The target is a eukaryotic tubulin/FtsZ GTPase domain-containing protein.

Target sequence: MTQSVVVQVGQCGNQVGCRFWDLALREHAAVNKKGIYDEALSSFFRNVDTRSGGDGPDIYKGKICSLKARALLIDMEEGVVNEILQGPLRDVFDSKQLITDVSGSGNNWAVGHKLYGYQYRENIVEKLRKTAEHCDCLQCFFIIHSMGGGTGSGLGTFVLNLLEDEFPEVYRFVTAVYPSGEDDVITSPYNSVLAMKELNEHADCVLPIENEVRNNILFLSISLLLDCT

Starting binder sequence: DRRRRLDFDDDVFHQFFAFYSILFRLFNDPWFKDFLPPSFVRKLSFDDFLPAFASRMLKSAKRKGRSPSSIKRFKKSFEDFKEYFEARRQ

This is the structural model for those sequences.
Amino acid sequence: MTQSVVVQVGQCGNQVGCRFWDLALREHAAVNKKGIYDEALSSFFRNVDTRSGGDGPDIYKGKICSLKARALLIDMEEGVVNEILQGPLRDVFDSKQLITDVSGSGNNWAVGHKLYGYQYRENIVEKLRKTAEHCDCLQCFFIIHSMGGGTGSGLGTFVLNLLEDEFPEVYRFVTAVYPSGEDDVITSPYNSVLAMKELNEHADCVLPIENEVRNNILFLSISLLLDCT
Amino acid sequence: DRRRRLDFDDDVFHQFFAFYSILFRLFNDPWFKDFLPPSFVRKLSFDDFLPAFASRMLKSAKRKGRSPSSIKRFKKSFEDFKEYFEARRQ
């Protein structure tokens, strides 16, 4: 069995990530009426026996006990993550999957990438390794971050470099949300250019989610992929 | 169910599409319009993305030292997916 880990960085990355997990659970529940832990769930979720306390073993077959997302939530502002933990997904994540702070990165790529990247490097590595240890065969990292915010663009691309250094054989797929042309944040274009350089050098594939219509911009048809499994 | 006819490199491809199928649905949801500026009005197309994705994945697989047989199986699985996708668009 192969697994993937989702790394959500910054407010945008965590907002998109939260909705990803919610929709993934709802759609799987619609076709899994018996509540069986299957291979589709194992790709993105752990099935944890929490009956004897929070550190129970993983359960690889049978009924769903407690699903934990194969995720790391990183933000230098705690508001979005706190909101997620007060909602219906609160039991899908635990404290070992969170890296939060209250200071923020401002709208500065260098603060996110250089200052907070190195400040939190060891904590991020430790949590990534623990998350990877739960995987039978870790194949993919999916990173979600914005291009315009200091935490998303700066810390997000730092995490990308970290994943390349620590897990060079694992694919790194980035979903990068580009800023609006109407964005009032003056530093947003500079954050985007600096982040783009890192993405081009270190990501295996980048899905850009652009804020402007351009010829040959990616267009998605989701209906085909609903029936893949 | 159909996931099991894929090999190891097909599993990467399968997980990629599992993840992005859900994420792409979010980007077309009315909620997403509230999240992004109004100028982000577009329908994202996997067809436009697929050739670039295949090229990047093949380059990455070679860089990661994947065997020629794994690369060949990935190419076949990608072509099979394209045929499956085209059949369902009609």

All structures here are computer models, and every effect on binding is predicted from them rather than measured.

## Design 1: p.Arg25Val

In the p.Arg25Val variant, predicted recognition of the target is poorer than in the running best, here the starting binder. Arg25, in the binder's second helix, forms a salt bridge with target Glu27. The valine variant has no reliable placement on the target, plausibly because a short, uncharged side chain cannot make this pairing. The edit is dropped.

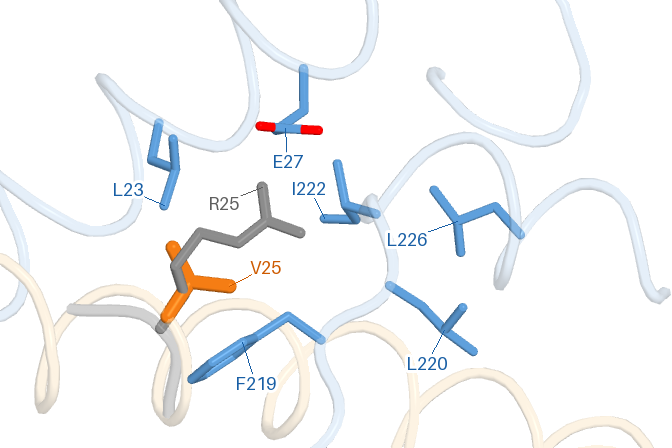
The p.Arg25Val site with target Leu23, Glu27 and Ile222, showing the old side chain in gray, the new one in orange and target residues in blue. Dashes in these pictures mark polar contacts in a single prediction; only those that persist from model to model count as bonds in the text.

## Design 2: p.Asn28Leu

If the binder is given p.Asn28Leu, it is expected to bind the target about as well as the running best. Neither side chain at this second-helix position touches the target consistently, so the added hydrophobic surface apparently finds no partner. The binder shifts, trading some contacts elsewhere, and Asn28 is retained.

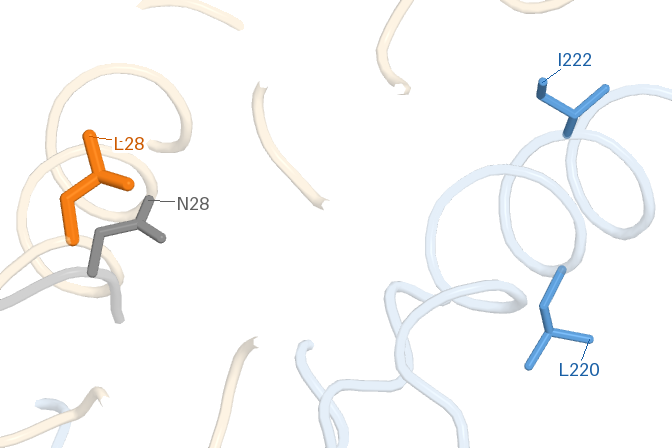
The p.Asn28Leu site with target Leu220 and Ile222.

## Design 3: p.Phe24Trp

According to the prediction, p.Phe24Trp makes the binder no better or worse at holding the target. Phe24, in the second helix, rests against Leu207 on a target strand. The variant's placement is uncertain, so whether the larger ring keeps this contact is unknown. The running best is unchanged.

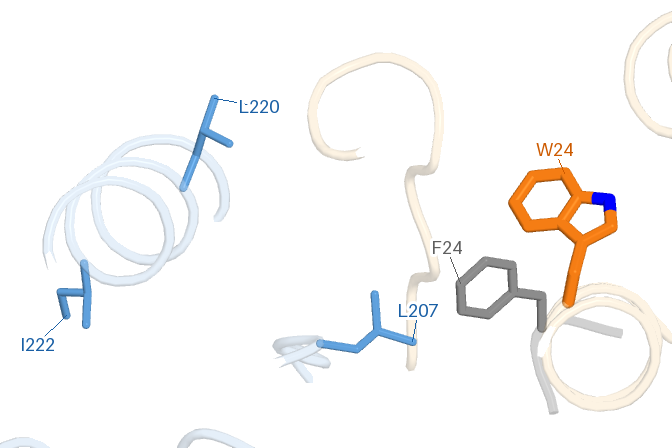
The p.Phe24Trp site with target Leu207, Leu220 and Ile222.

## Design 4: p.Phe8Tyr

In the p.Phe8Tyr variant, modelled recognition is roughly equal to that of the running best. Phe8, in the loop before the binder's second helix, lies against target Cys137 and Gln139. Tyrosine preserves this packing and, as the binder shifts, adds hydrogen bonds to target Gln139 and the Glu169 backbone. These may only repay the cost of displacing water from polar groups. Phe8 stays.

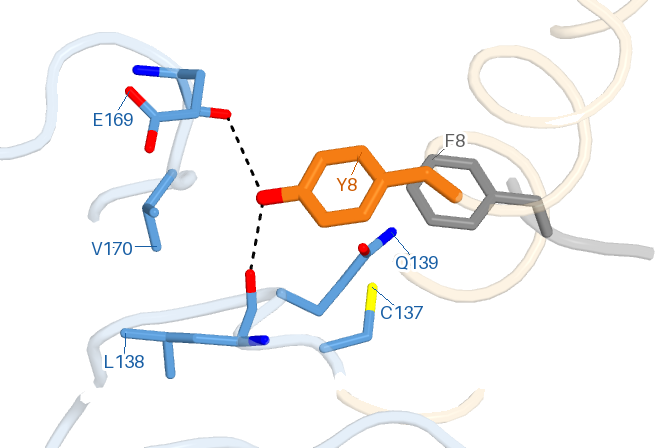
The p.Phe8Tyr site with target Cys137, Gln139 and Glu169.

## Design 5: p.Gln15Asn

With p.Gln15Asn, the binder is predicted to bind no differently from the running best. From the second helix, Gln15 hydrogen-bonds to target Thr2 and Ser4 and touches target Gln3 and Ser43. The shorter asparagine keeps only its bonding to Ser4 in a shifted complex, suggesting that the wider network is dispensable. The edit is not adopted.

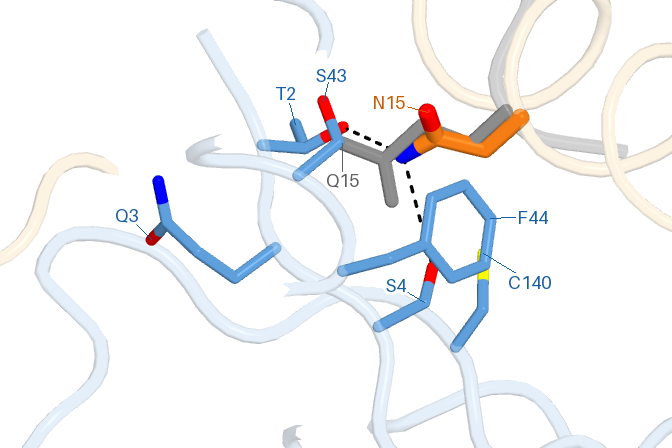
The p.Gln15Asn site with target Thr2, Gln3, Ser4 and Ser43.

## Design 6: p.Leu23Arg

The prediction is that p.Leu23Arg leaves the binder worse at holding the target than the running best. Binder Leu23, in the second helix, sits against Thr175 on a target strand. The arginine variant cannot be placed with confidence, probably because a long, charged side chain suits this largely nonpolar region poorly. Leucine is kept.

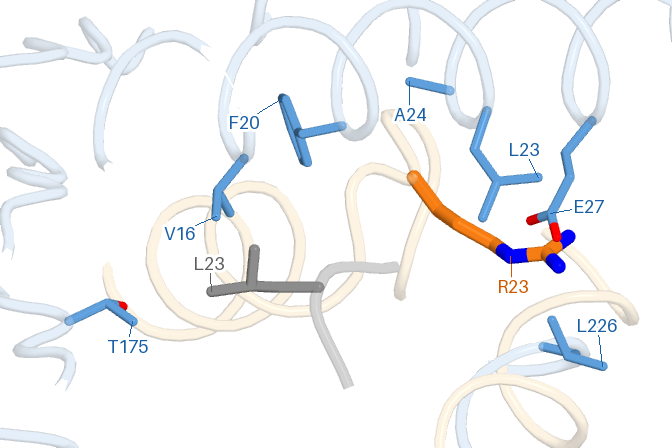
The p.Leu23Arg variant laid onto the earlier design's pose, with target Val16, Phe20 and Thr175.

## Design 7: p.Phe16Met

In the p.Phe16Met variant, predicted recognition is improved over the running best. Phe16, in the second helix, packs against target Phe173, whereas methionine only grazes target Phe142. The binder shifts: its Val12 backbone now hydrogen-bonds to target Gln139, and its Val41 reaches target Glu212. The benefit may come from a flexible side chain letting the helix settle differently. This design becomes the running best.

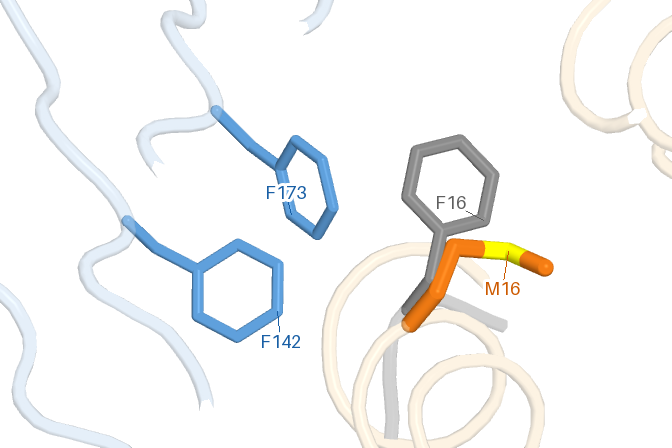
The p.Phe16Met site with target Phe142 and Phe173.

## Design 8: p.Phe40Asp

If the binder is given p.Phe40Asp, it is expected to bind far worse than the running best. Phe40, in the loop after the binder's third helix, covers target Ile209 and Glu210. No dependable complex emerges with aspartate, which removes the ring and would probably bring a negative charge close to an acidic target loop. The edit is dropped.

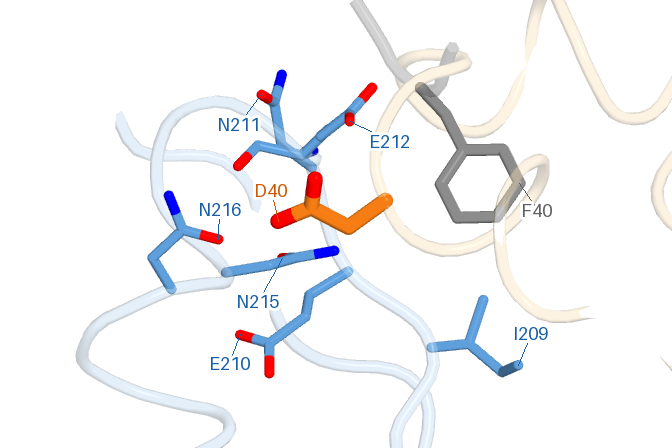
The p.Phe40Asp variant laid onto the earlier design's pose, with target Ile209, Glu210 and Glu212.

## Design 9: p.Arg5Tyr

According to the prediction, p.Arg5Tyr leaves the binder's hold about level with the running best. Arg5, in the first helix, only brushes target Cys137 and Glu169, and tyrosine makes no lasting contact. There seems to be little to lose here, and Arg5 remains.

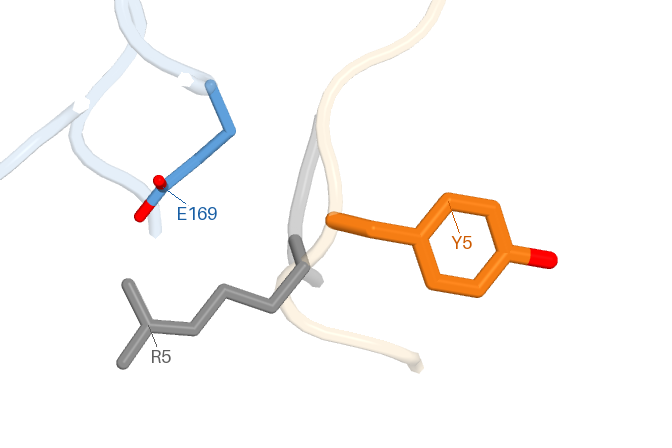
The p.Arg5Tyr site with target Glu169.

## Design 10: p.Phe19Trp

In the p.Phe19Trp variant, computed recognition is poorer than in the running best. Phe19 projects from the second helix into a hydrophobic pocket formed by target Val6, Phe20, Phe44, Phe142 and Ile144. The tryptophan variant lacks a trustworthy placement, suggesting that the pocket has no room for the larger ring. Phe19 is retained.

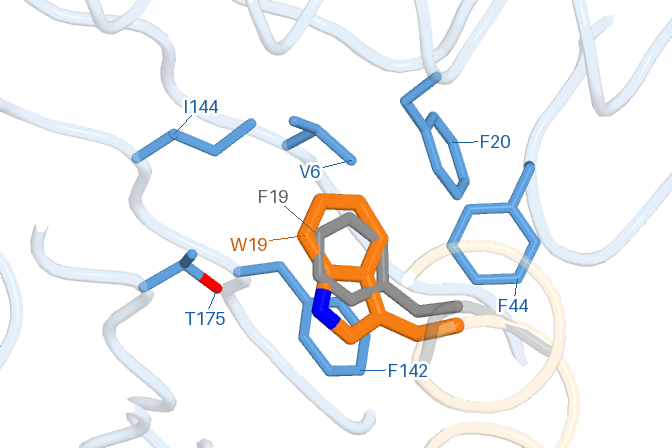
The p.Phe19Trp site with target Val6, Phe20, Phe44, Phe142 and Ile144.

## Design 11: p.Leu36Ile

Given p.Leu36Ile, the binder is predicted to bind worse than the running best. Leu36, in the loop after the third helix, makes only marginal contact with target Val177, yet the isoleucine variant's placement is uncertain. The contacts do not explain the loss, although branching nearer the backbone could disturb the loop. The edit is discarded.

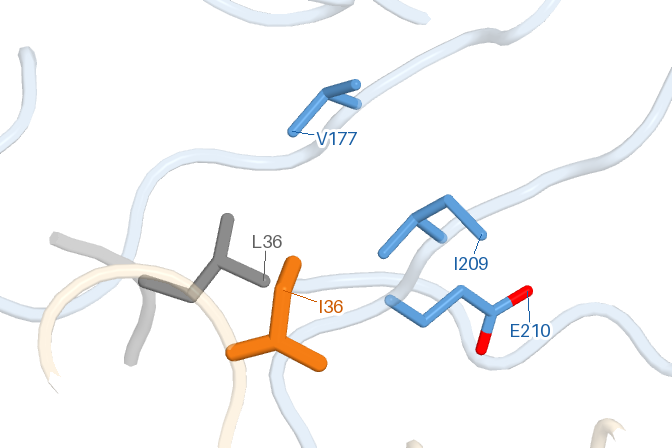
The p.Leu36Ile site with target Val177, Ile209 and Glu210.

## Design 12: p.Lys64Arg

The prediction is that p.Lys64Arg makes the binder better at holding the target than the running best. Lys64, in the fourth helix, forms a salt bridge with target Asp204 while lying near the like-charged target Arg172. Arginine keeps both features and adds a hydrogen bond to the backbone of target Pro168. Its broad guanidinium group appears better able to serve several acceptors at once. Nearby, binder Arg66 gains a salt bridge with target Glu169. The edit joins p.Phe16Met in the running best.

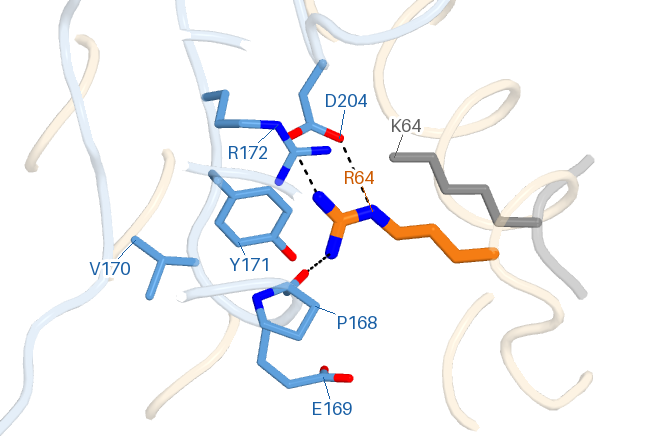
The p.Lys64Arg site with target Pro168, Glu169, Arg172 and Asp204.

## Design 13: p.Phe49Tyr

In the p.Phe49Tyr variant, predicted recognition is much poorer than in the running best. Phe49, in the fourth helix, nestles against target Leu207 and Leu225. Tyrosine loses both, only skimming target Leu226, and the binder shifts. The likely cause is a hydroxyl group that finds neither room nor a polar partner among the leucines. Phe49 stays.

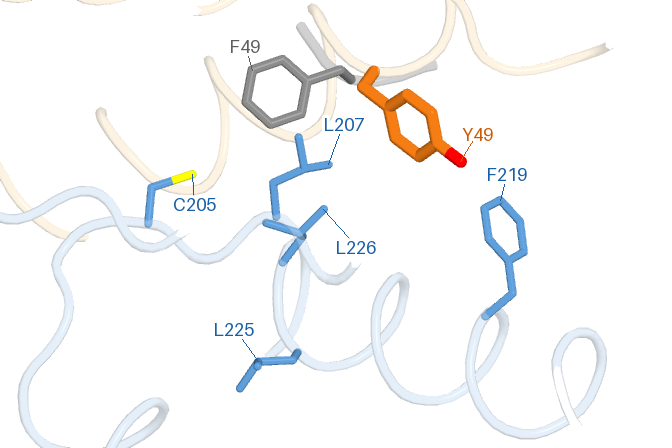
The p.Phe49Tyr site with target Leu207, Leu225 and Leu226.

## Design 14: p.Met57Phe

If the binder is given p.Met57Phe, it is expected to bind far worse than the running best. Met57, in the fourth helix, spans Tyr171 and Phe173 on a target strand. Phenylalanine keeps only Phe173, the binder moves, and its Arg66 loses the salt bridge with target Glu169. A rigid ring may adapt less well than methionine to this surface. The edit is not kept.

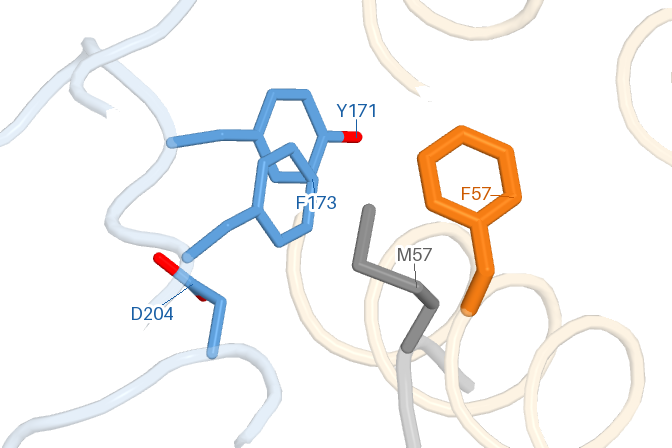
The p.Met57Phe site with target Tyr171, Phe173 and Asp204.

## Design 15: p.Ala61Leu

According to the prediction, p.Ala61Leu gives the binder a better hold than the running best. Ala61, a helical turn beyond binder Met57, has no consistent target contact. Leucine reaches target Tyr171, plausibly extending the hydrophobic patch while still suiting the helix. Elsewhere, binder Arg5 and Val12 gain packing against target Cys137 and Gln139, respectively. The edit is carried forward with p.Phe16Met and p.Lys64Arg.

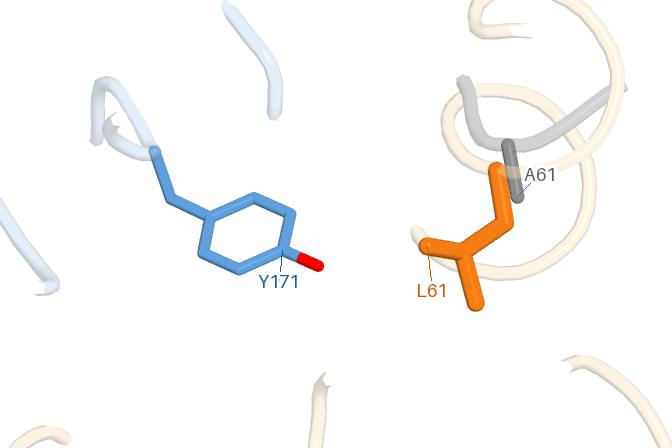
The p.Ala61Leu site with target Tyr171.

## Design 16: p.Met57Phe

In the p.Met57Phe variant, now with binder Leu61 present, modelled recognition is poorer than in the running best. Methionine here touches target Tyr171, Phe173 and Asp204, and phenylalanine keeps these and adds target Cys205. However, binder Arg63 loses its hydrogen bond to the backbone of target Ala203. The penalty is smaller than in design 14, and the local contacts do not account for it, though the ring may again be too rigid. Met57 is retained.

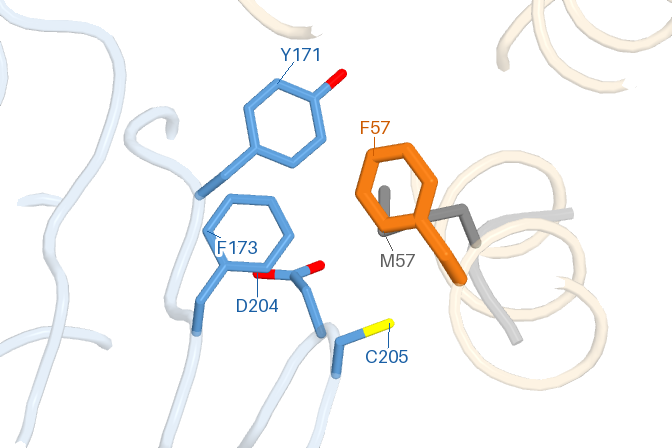
The p.Met57Phe site with target Tyr171, Phe173, Asp204 and Cys205.

## Design 17: p.Arg25Lys

With p.Arg25Lys, the binder is predicted to bind about as well as the running best. Lysine preserves the salt bridge with target Glu27 and also lies against that residue. Together with the valine result, this suggests that the position needs a long, positive side chain, with either kind serving. Arg25 remains.

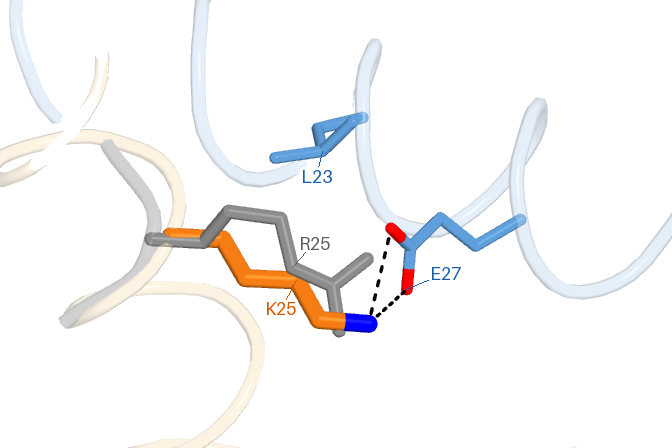
The p.Arg25Lys site with target Leu23 and Glu27.

## Design 18: p.Phe8Arg

The prediction is that p.Phe8Arg makes the binder worse at holding the target than the running best. By this stage, binder Phe8 packs against target Tyr171 and Phe173. Arginine lies instead against target Cys137 and Gln139, giving up the aromatic contacts. Since tyrosine was tolerated earlier, the position appears to prefer an aromatic ring. The edit is dropped.

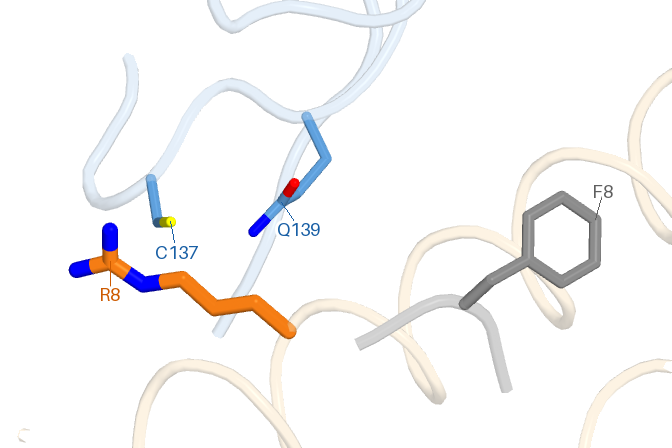
The p.Phe8Arg site with target Cys137 and Gln139, with the old binder laid onto the new pose.

## Final design

The best design overall is design 15, which carries p.Phe16Met, p.Ala61Leu and p.Lys64Arg. It is predicted to bind far better than the starting binder, and its interface is modelled with confidence.

Final binder sequence: DRRRRLDFDDDVFHQMFAFYSILFRLFNDPWFKDFLPPSFVRKLSFDDFLPAFASRMLKSLKRRGRSPSSIKRFKKSFEDFKEYFEARRQ

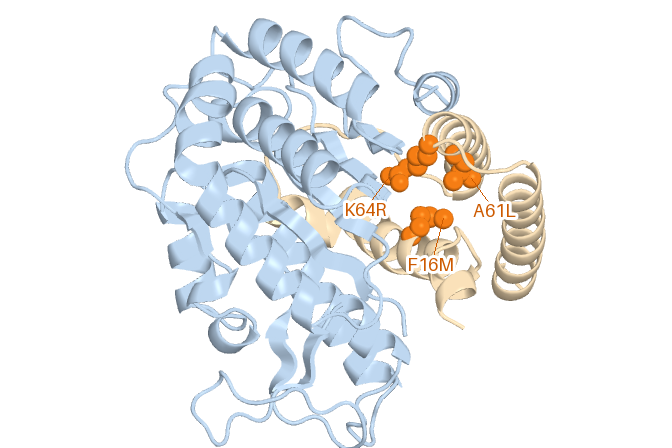
The whole final complex, with the target in pale blue, the binder in pale orange and the side chains that differ from the start as orange spheres.

## What the target wants

The predictions favor well-fitted hydrophobic side chains on the binder's second and fourth helices. Binder Phe19 fills the pocket around target Phe20 and Phe142, binder Leu23 covers target Thr175, and binder Phe49 meets target Leu207 and Leu225. The strand bearing target Tyr171 and Phe173 is best served by an aromatic ring at binder position 8, methionine at 57 and leucine at 61. Methionine is also preferred to phenylalanine at binder position 16, and the binder's loop does best keeping Leu36 and Phe40.

Around this core, the predictions favor arginine or lysine at binder position 25, facing target Glu27, and arginine at 64, where it can reach both target Asp204 and backbone oxygens. Binder positions 5, 15, 24 and 28 tolerate the replacements tried, without gain.

The changes to avoid, by the same predictions, are charge at binder positions 8, 23 and 40, a short neutral residue at 25, isoleucine at 36, a larger ring at 19, a hydroxyl at 49 and phenylalanine at 57.